The starting design was a 93-residue minibinder against a CUB domain-containing protein from Acari.

Target: MYKCDRMFISNPDGLKNGTFRSPHMTNEQKHSRQCIYTFIAAENERIQISFSLFDLRGSTPDCSGEYVDLYTELEEPSQDLITTPFGGRYCGRTVPRKRISMYQTLVFGFYTDQKQVDDRVFEGYYEFIDAKLLLYNKYREESLMS

Starting binder: DDEDEDDEIFERRRRFLRLLLSFFKRNGIPPSFLISFFEHLRSIHKNFSGSSGSTKRVKYNFGGIEFVFQGNFSNDSEEEFFDEMAEFAREQQ

The two are predicted to dock like this:
């Protein structure tokens, strides 16, 4: 909520990558929490994310108490997430596969009911990549599969 | 030529700012947050001695959201970007 939402804004004239990690949770916080991670790329960029650590409660497909919802197909950065279909719900120790955003915005929500103090964590890497590079790579992949 | 490239960069930066303002407005975040954000980045750039090859991650907390931005903060192009974004954002208030 207040201290756990993150917004990663592209630096068109500088560094294109960085890391993200799960928020620090304290024993004093015993209520359900939602932490929204938003990545906003420049017009000529897309967002690539990958998780290097992923260890949440539960196991797929039963992710009821703690999970990450990933939104990679947001056409407009201001779309209401509540009404937007998400691209998958992840929990447990199964690391989500690498994702590249369809457009200029990628969002994931981390939800936890905080019913117990735990060391559950995720860590990952993000990159704002040139959309022209993605086009070249897609063309190459389609040629190989044809 | 060179003037066409500068115009394209300028317009791209303005479109990016409009994108950010639209996102902030729809999420109930006032445009003044964006102005403060880029002014903060500018102040970091101004005060940073610019260690060669140094990378700096800036975390700016405003309105209960942590904004994350990365750069080396010795790049003249970054300085121009921060100035233009802050000025343009003021014009949109």
């Amino acid at each position: 909520m207040y201290k756990c939402d993150r917004m990663f804004i592209s630096n068109p004239d500088g560094l294109k990558n960085g890391t993200f990690r799960s928020p620090h949770m304290t024993n004093e916080q015993k209520h359900s929490r939602q932490c929204i991670y938003t990545f906003i790329a420049a017009e000529n960029e897309r967002i690539q994310i990958s998780f290097s650590l992923f260890d949440l409660r539960g196991s797929t497909p039963d992710c009821s108490g703690e999970y990450v919802d990933l939104y990679t197909e947001l056409e407009e950065p201001s779309q209401d997430l509540i009404t937007t279909p998400f691209g998958g719900r992840y929990c447990g120790r199964t690391v989500p596969r690498k994702r590249i955003s369809m457009y200029q915005t990628l969002v994931f929500g981390f939800y936890t009911d905080q019913k117990q103090v735990d060391d559950r964590v995720f860590e990952g890497y993000y990159e704002f990549i040139d959309a022209k590079l993605l086009l070249y790579n897609k063309y190459r992949e389609e040629s190989l599969m044809s | 030529d060179d003037e066409d490239e500068d115009d394209e960069i300028f317009e791209r930066r303005r479109r990016f700012l409009r994108l950010l303002l639209s996102f902030f407005k729809r999420n109930g975040i006032p445009p003044s947050f964006l102005i403060s954000f880029f002014e903060h980045l500018r102040s970091i750039h101004k005060n940073f001695s610019g260690s060669s090859g140094s990378t700096k991650r800036v975390k700016y907390n405003f309105g209960g959201i942590e904004f994350v931005f990365q750069g080396n903060f010795s790049n003249d192009s970054e300085e121009e970007f921060f100035d233009e974004m802050a000025e343009f954002a003021r014009e949109q208030q």

All structures here were computed, and every effect on binding was judged from a predicted interface rather than measured.

The binder's second strand paired with the target's backbone at D5, M7 and I9. Its first helix laid F16, L19, L20 and F23 across a largely nonpolar patch around target I9, I40 and P77, while its third helix met the target loop from N11 to D13. Mutated positions below are always the binder's.

## Variant 1

The mutations were R to Y at position 13, which had a salt bridge with target D13, and F to W at position 67, which rested on target M7. Once they were made, the binder was predicted to grip far more loosely than the starting design. No reliable pose emerged. Losing the charge pair or crowding the paired strand could each have been responsible.

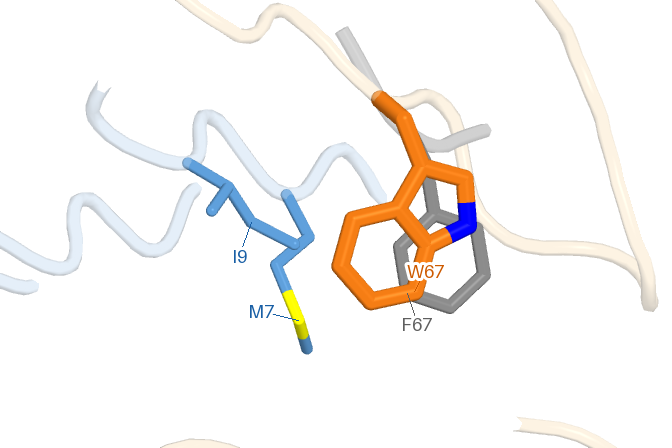
F to W at position 67 near target M7 and I9, overlaid on the earlier pose, with the old side chain gray, the new one orange and target residues blue. These views use one predicted model apiece and draw its polar contacts as dashes; a bond that most other predictions lack is treated as absent in the text.

## Variant 2

This variant combined F to R at position 16, L to R at 19, F to M at 69 and G to V at 71. F16 had covered target I9, P12, A41 and A42, and L19 target I40, P77 and Q104. F69 had lain along target I9 to N11, and G71 had grazed target N11 and L15.

Under these mutations, predicted affinity fell sharply, and the binder could not be placed with confidence. Burying arginines against nonpolar surface was a plausible cause, though no mutation was isolated.

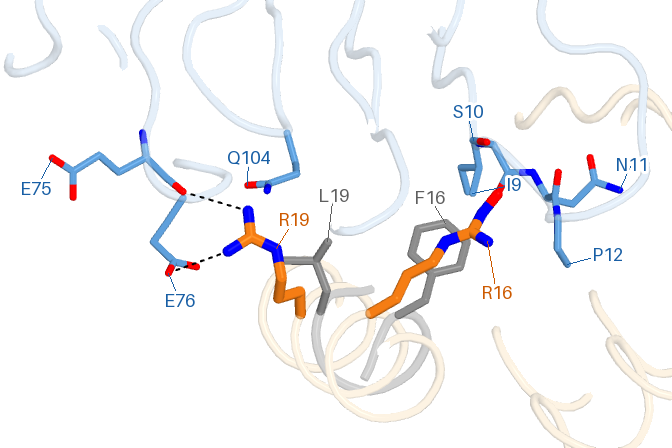
F to R at position 16 and L to R at 19, with target residues including I9, P12, E76 and Q104.

## Variant 3

Here the mutations were L to I at position 19, L to F at 20, E to D at 66 and Q to N at 70. Both leucines had touched target I40, E66 had paired with the backbone of target D5 and M7, and Q70 had hydrogen-bonded to target N11 and N17.

The variant's modelled grip was looser than before. The pose shifted, D66 lost the backbone bond to target D5, and the salt bridges to target D13 and E43 disappeared. Those losses probably outweighed gains such as N70's hydrogen bond to target Y126.

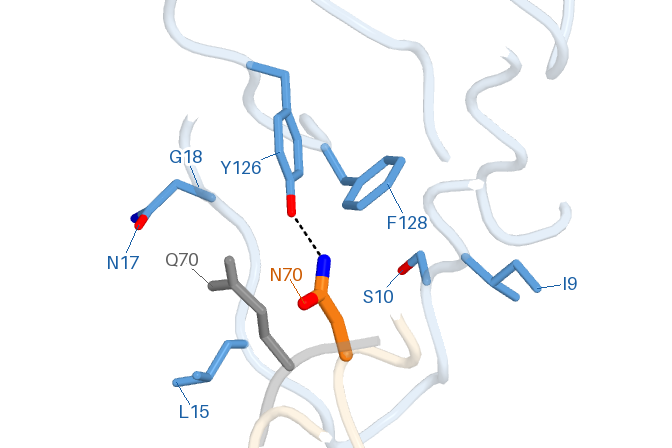
Q to N at position 70, with target residues including L15, N17 and Y126.

## Variant 4

D to A at position 7, which had no lasting target contact, came with V to F at position 68, which paired with the backbone of target M7 and I9 and touched target F8.

For this binder, predicted association was favored over the starting design, making it the running best. F68 kept the pairing and also reached target R6, while A7 stayed clear. Broader coverage of the target strand by the ring was the likelier explanation.

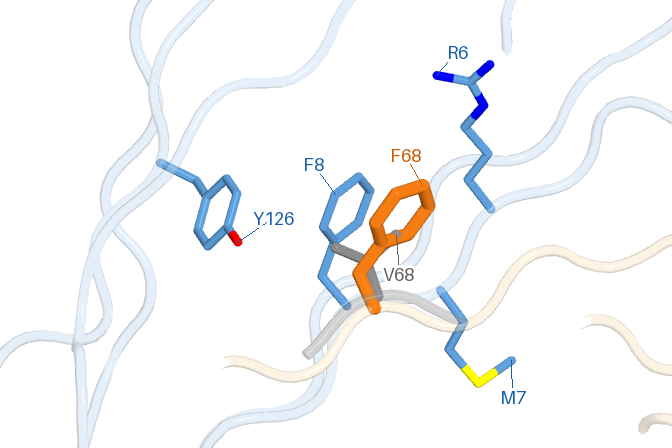
V to F at position 68, beside target R6, M7, F8 and Y126.

## Variant 5

The mutations were F to Y at position 37, which touched target I9, and E to Y at position 78, which hydrogen-bonded to target N11 and lay against target D13. With both made, the binder was expected to hold much more loosely than the running best. Its placement was uncertain. A buried hydroxyl at 37 or a disrupted hydrogen bond at 78 might have explained it.

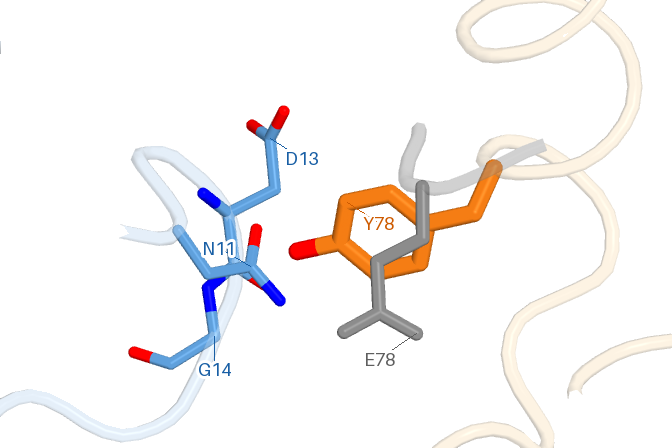
E to Y at position 78, overlaid on the earlier pose near target N11, D13 and G14.

## Variant 6

R to A at position 12 was paired with L to V at position 19. R12 had leaned on target E43, and L19 on target I40 and Q104. Computed affinity dropped steeply under this pair, leaving no dependable pose. Both mutations shortened side chains on the first helix, but the contacts could not show whether either alone was costly.

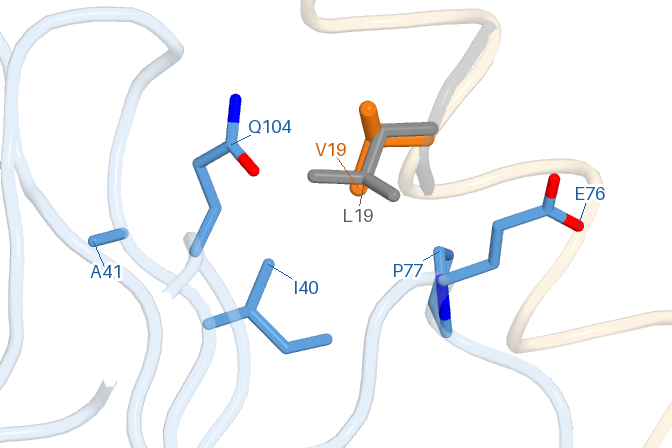
L to V at position 19, with target residues including I40, P77 and Q104.

## Variant 7

This variant carried S to Y at position 22, previously without a steady target contact, and E to K at position 78, the hydrogen-bond partner of target N11. Its predicted grip was far looser than before, with no trustworthy arrangement. Lysine cannot accept a hydrogen bond as glutamate does, which may have mattered, as may the bulk of Y22.

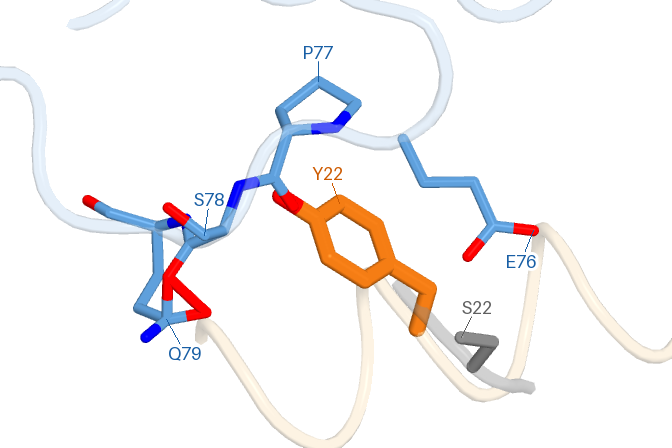
S to Y at position 22, overlaid on the earlier pose beside target E76 to Q79.

## Variant 8

R to A at position 12, next to target E43, was combined with F to Y at position 81, which rested on target P12. Modelled association was disfavored relative to the running best. A12 only brushed target E43, Y81 stayed on target P12, and binder S77 lost its hydrogen bond to target D13. Weaker contact at these acidic residues was a possible cause.

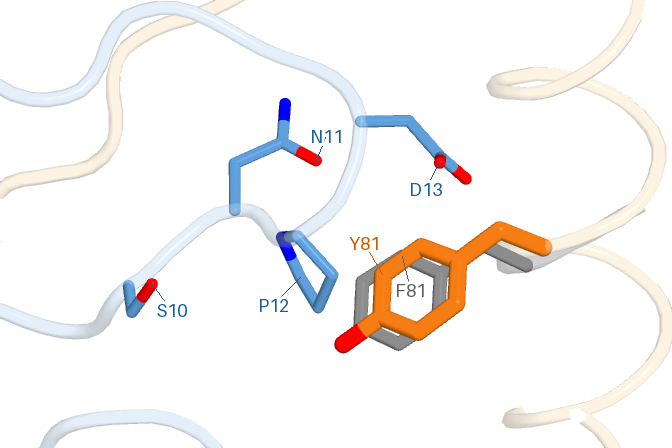
F to Y at position 81, beside target S10 to D13.

## Variant 9

The mutations were R to V at position 26 and E to R at position 78. R26 had bonded to the backbone of target P77 and touched target Q79, while E78 had bonded to target N11. Once mutated, the binder was predicted to grip far more weakly, and no convincing pose was found. Every replacement of E78 had now gone this way, suggesting its bond mattered, although each had a companion mutation.

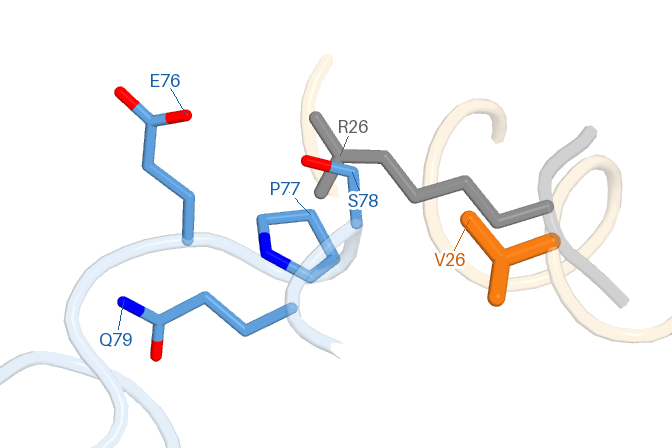
R to V at position 26, beside target E76 to Q79.

## Variant 10

F to T at position 16, which spanned target I9, P12, A41 and A42, came with F to Y at position 67, over target M7. Under these mutations, expected affinity went down greatly, and the complex could not be modelled reliably. Threonine probably left the nonpolar patch underfilled, and position 67 may have had little room for anything larger than phenylalanine.

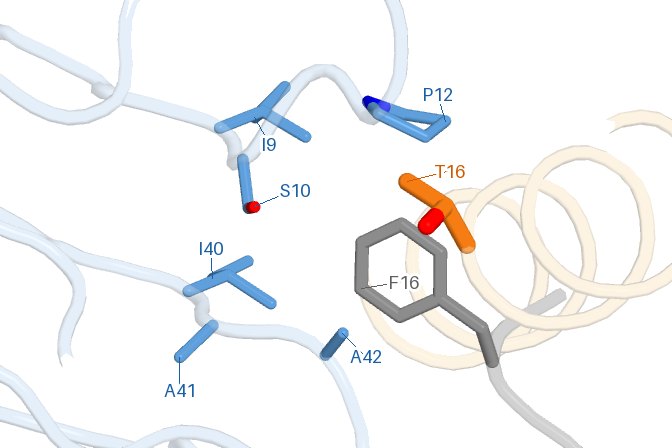
F to T at position 16, with target residues including I9, P12, A41 and A42.

## Variant 11

S to K at position 22, which lacked a steady target contact, joined F to I at position 69, which lay along target I9, S10 and N11. The computed grip was tighter than before, and this became the running best.

I69 kept those contacts, K22 reached target P77, and binder F82 met target N11, although binder R26 lost its bond to target P77. Isoleucine's preference for strands may have helped, as may a positive charge near target E76.

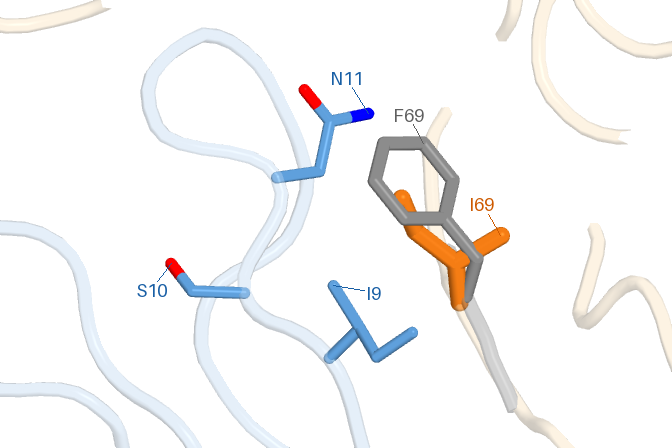
F to I at position 69, against target I9, S10 and N11.

## Variant 12

The mutations were T to K at position 55 and Q to N at position 70. Both original residues had touched target L15, and Q70 had also bonded to target N11 and N17. Predicted association was less favorable than for the running best. Those contacts survived and N70 added a hydrogen bond to target Y126, so the contacts did not explain the decline.

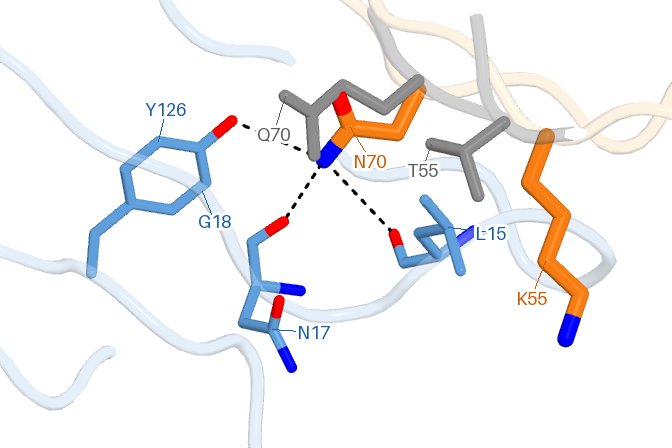
Q to N at position 70 and T to K at 55, near target L15, N17, G18 and Y126.

## Variant 13

L to V at position 19 was paired with R to K at position 26. L19 had touched target I40, P77 and Q104, and R26 had bonded to the backbone of target S78. With these in place, the binder was predicted to grip more tightly, and it became the running best.

V19 merely skimmed target I40 and Q104, and K26 rested against target S78, so the contacts offered no clear reason. The same valine had accompanied a large predicted loss in variant 6, suggesting that context mattered.

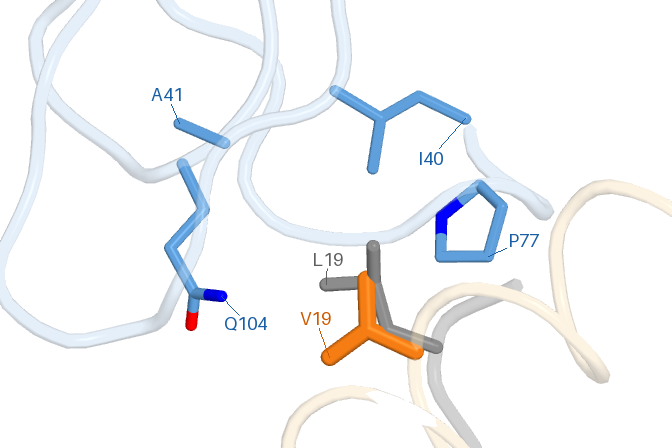
L to V at position 19, near target I40, A41, P77 and Q104.

## Variant 14

E to R at position 11, which had no persistent target contact, came with R to K at position 15, which formed a salt bridge with target E43. Under this pair, modelled affinity went down. Both R11 and K15 formed salt bridges with target E43, so the contacts left the loss unexplained, though clustered positive charges may have repelled each other.

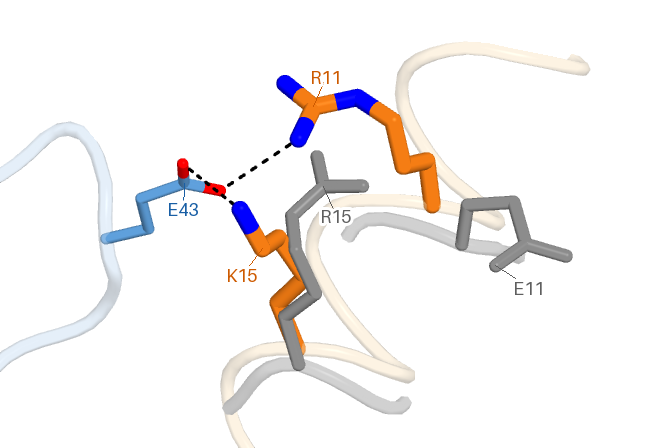
R to K at position 15 and E to R at 11, beside target E43.

## Variant 15

This variant combined V to P at position 19, F to L at 23, R to Y at 57 and F to L at 81. V19 had grazed target I40 and Q104, and F23 had covered target T38, I40 and P77. R57 had bonded to target T19 and Y126, and F81 had touched target N11 and P12.

Its expected grip was much looser than before, and no pose was credible. Proline probably disturbed the first helix, but the lost rings and hydrogen bonds could also have contributed.

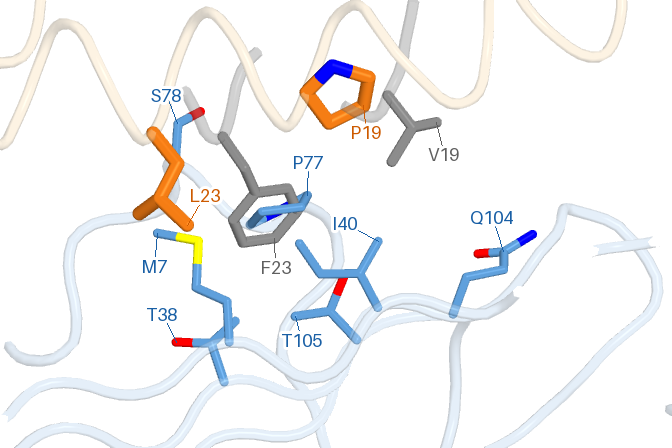
F to L at position 23 and V to P at 19, with target residues including T38, I40, P77 and Q104.

## Variant 16

The mutations were S to K at position 49, F to M at 67, Q to N at 70 and E to K at 80. S49 and E80 had no regular target contact, F67 rested on target M7, and Q70 bonded to target N11 and N17. Predicted association was favored over the running best, and the mutations were kept.

M67 stayed on target M7 and N70 again reached target Y126, while neither lysine engaged the target. Binder N27, I65 and F81 gained contacts with target M7, K3 and D13, respectively. Flexible methionine may have let the strand settle better. N70 had also appeared in variants predicted to be weaker, so it could not take the credit.

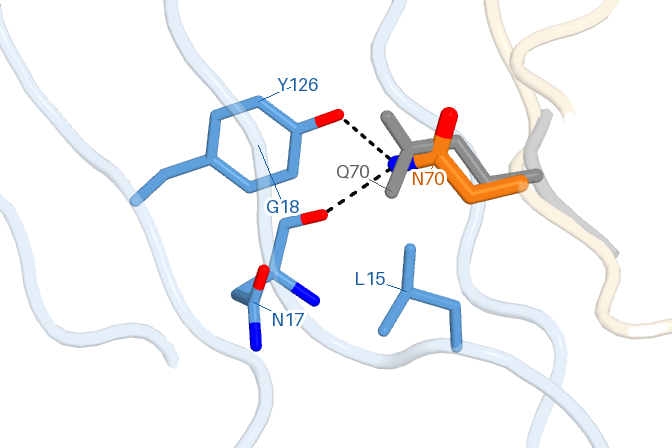
Q to N at position 70, near target L15, N17, G18 and Y126.

## What the predictions favored

Variant 16 was the overall best, carrying the mutations from variants 4, 11, 13 and 16. It had a confidently modelled interface and was predicted to bind far better than the start.

Final binder: DDEDEDAEIFERRRRFLRVLLKFFKKNGIPPSFLISFFEHLRSIHKNFKGSSGSTKRVKYNFGGIEMFINGNFSNDSEEKFFDEMAEFAREQQ

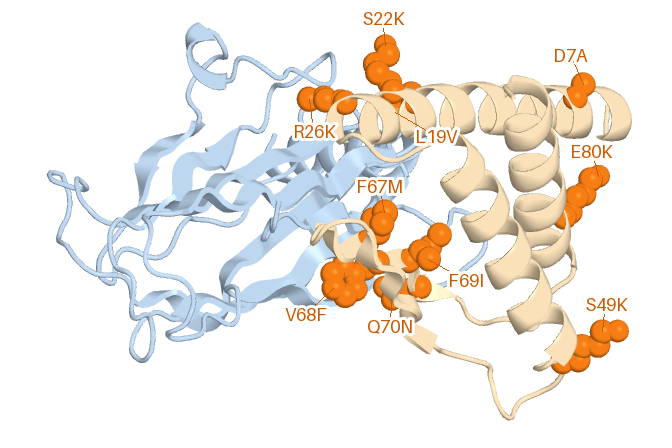
The final complex, with the target pale blue, the binder pale orange and side chains that differ from the start as orange spheres.

Since mutations always came in groups, single-position preferences remained inferences. The predictions favored a binder strand paired with target D5 to I9, with E66 bridging to target R6, methionine at 67, an aromatic ring at 68 and isoleucine at 69. They also favored nonpolar side chains at binder positions 16, 20, 23, 24 and 37 covering the surface around target M7, I9, P12 and I40, with F81 over target P12.

Around that core, the favored design kept E78 bonded to target N11 and placed R13, R15 and K22 opposite target D13, E43 and E76. The predictions argued against charged or small polar residues at 16, arginine or proline at 19, larger rings at 67, and replacing E78 with an aromatic or positive side chain.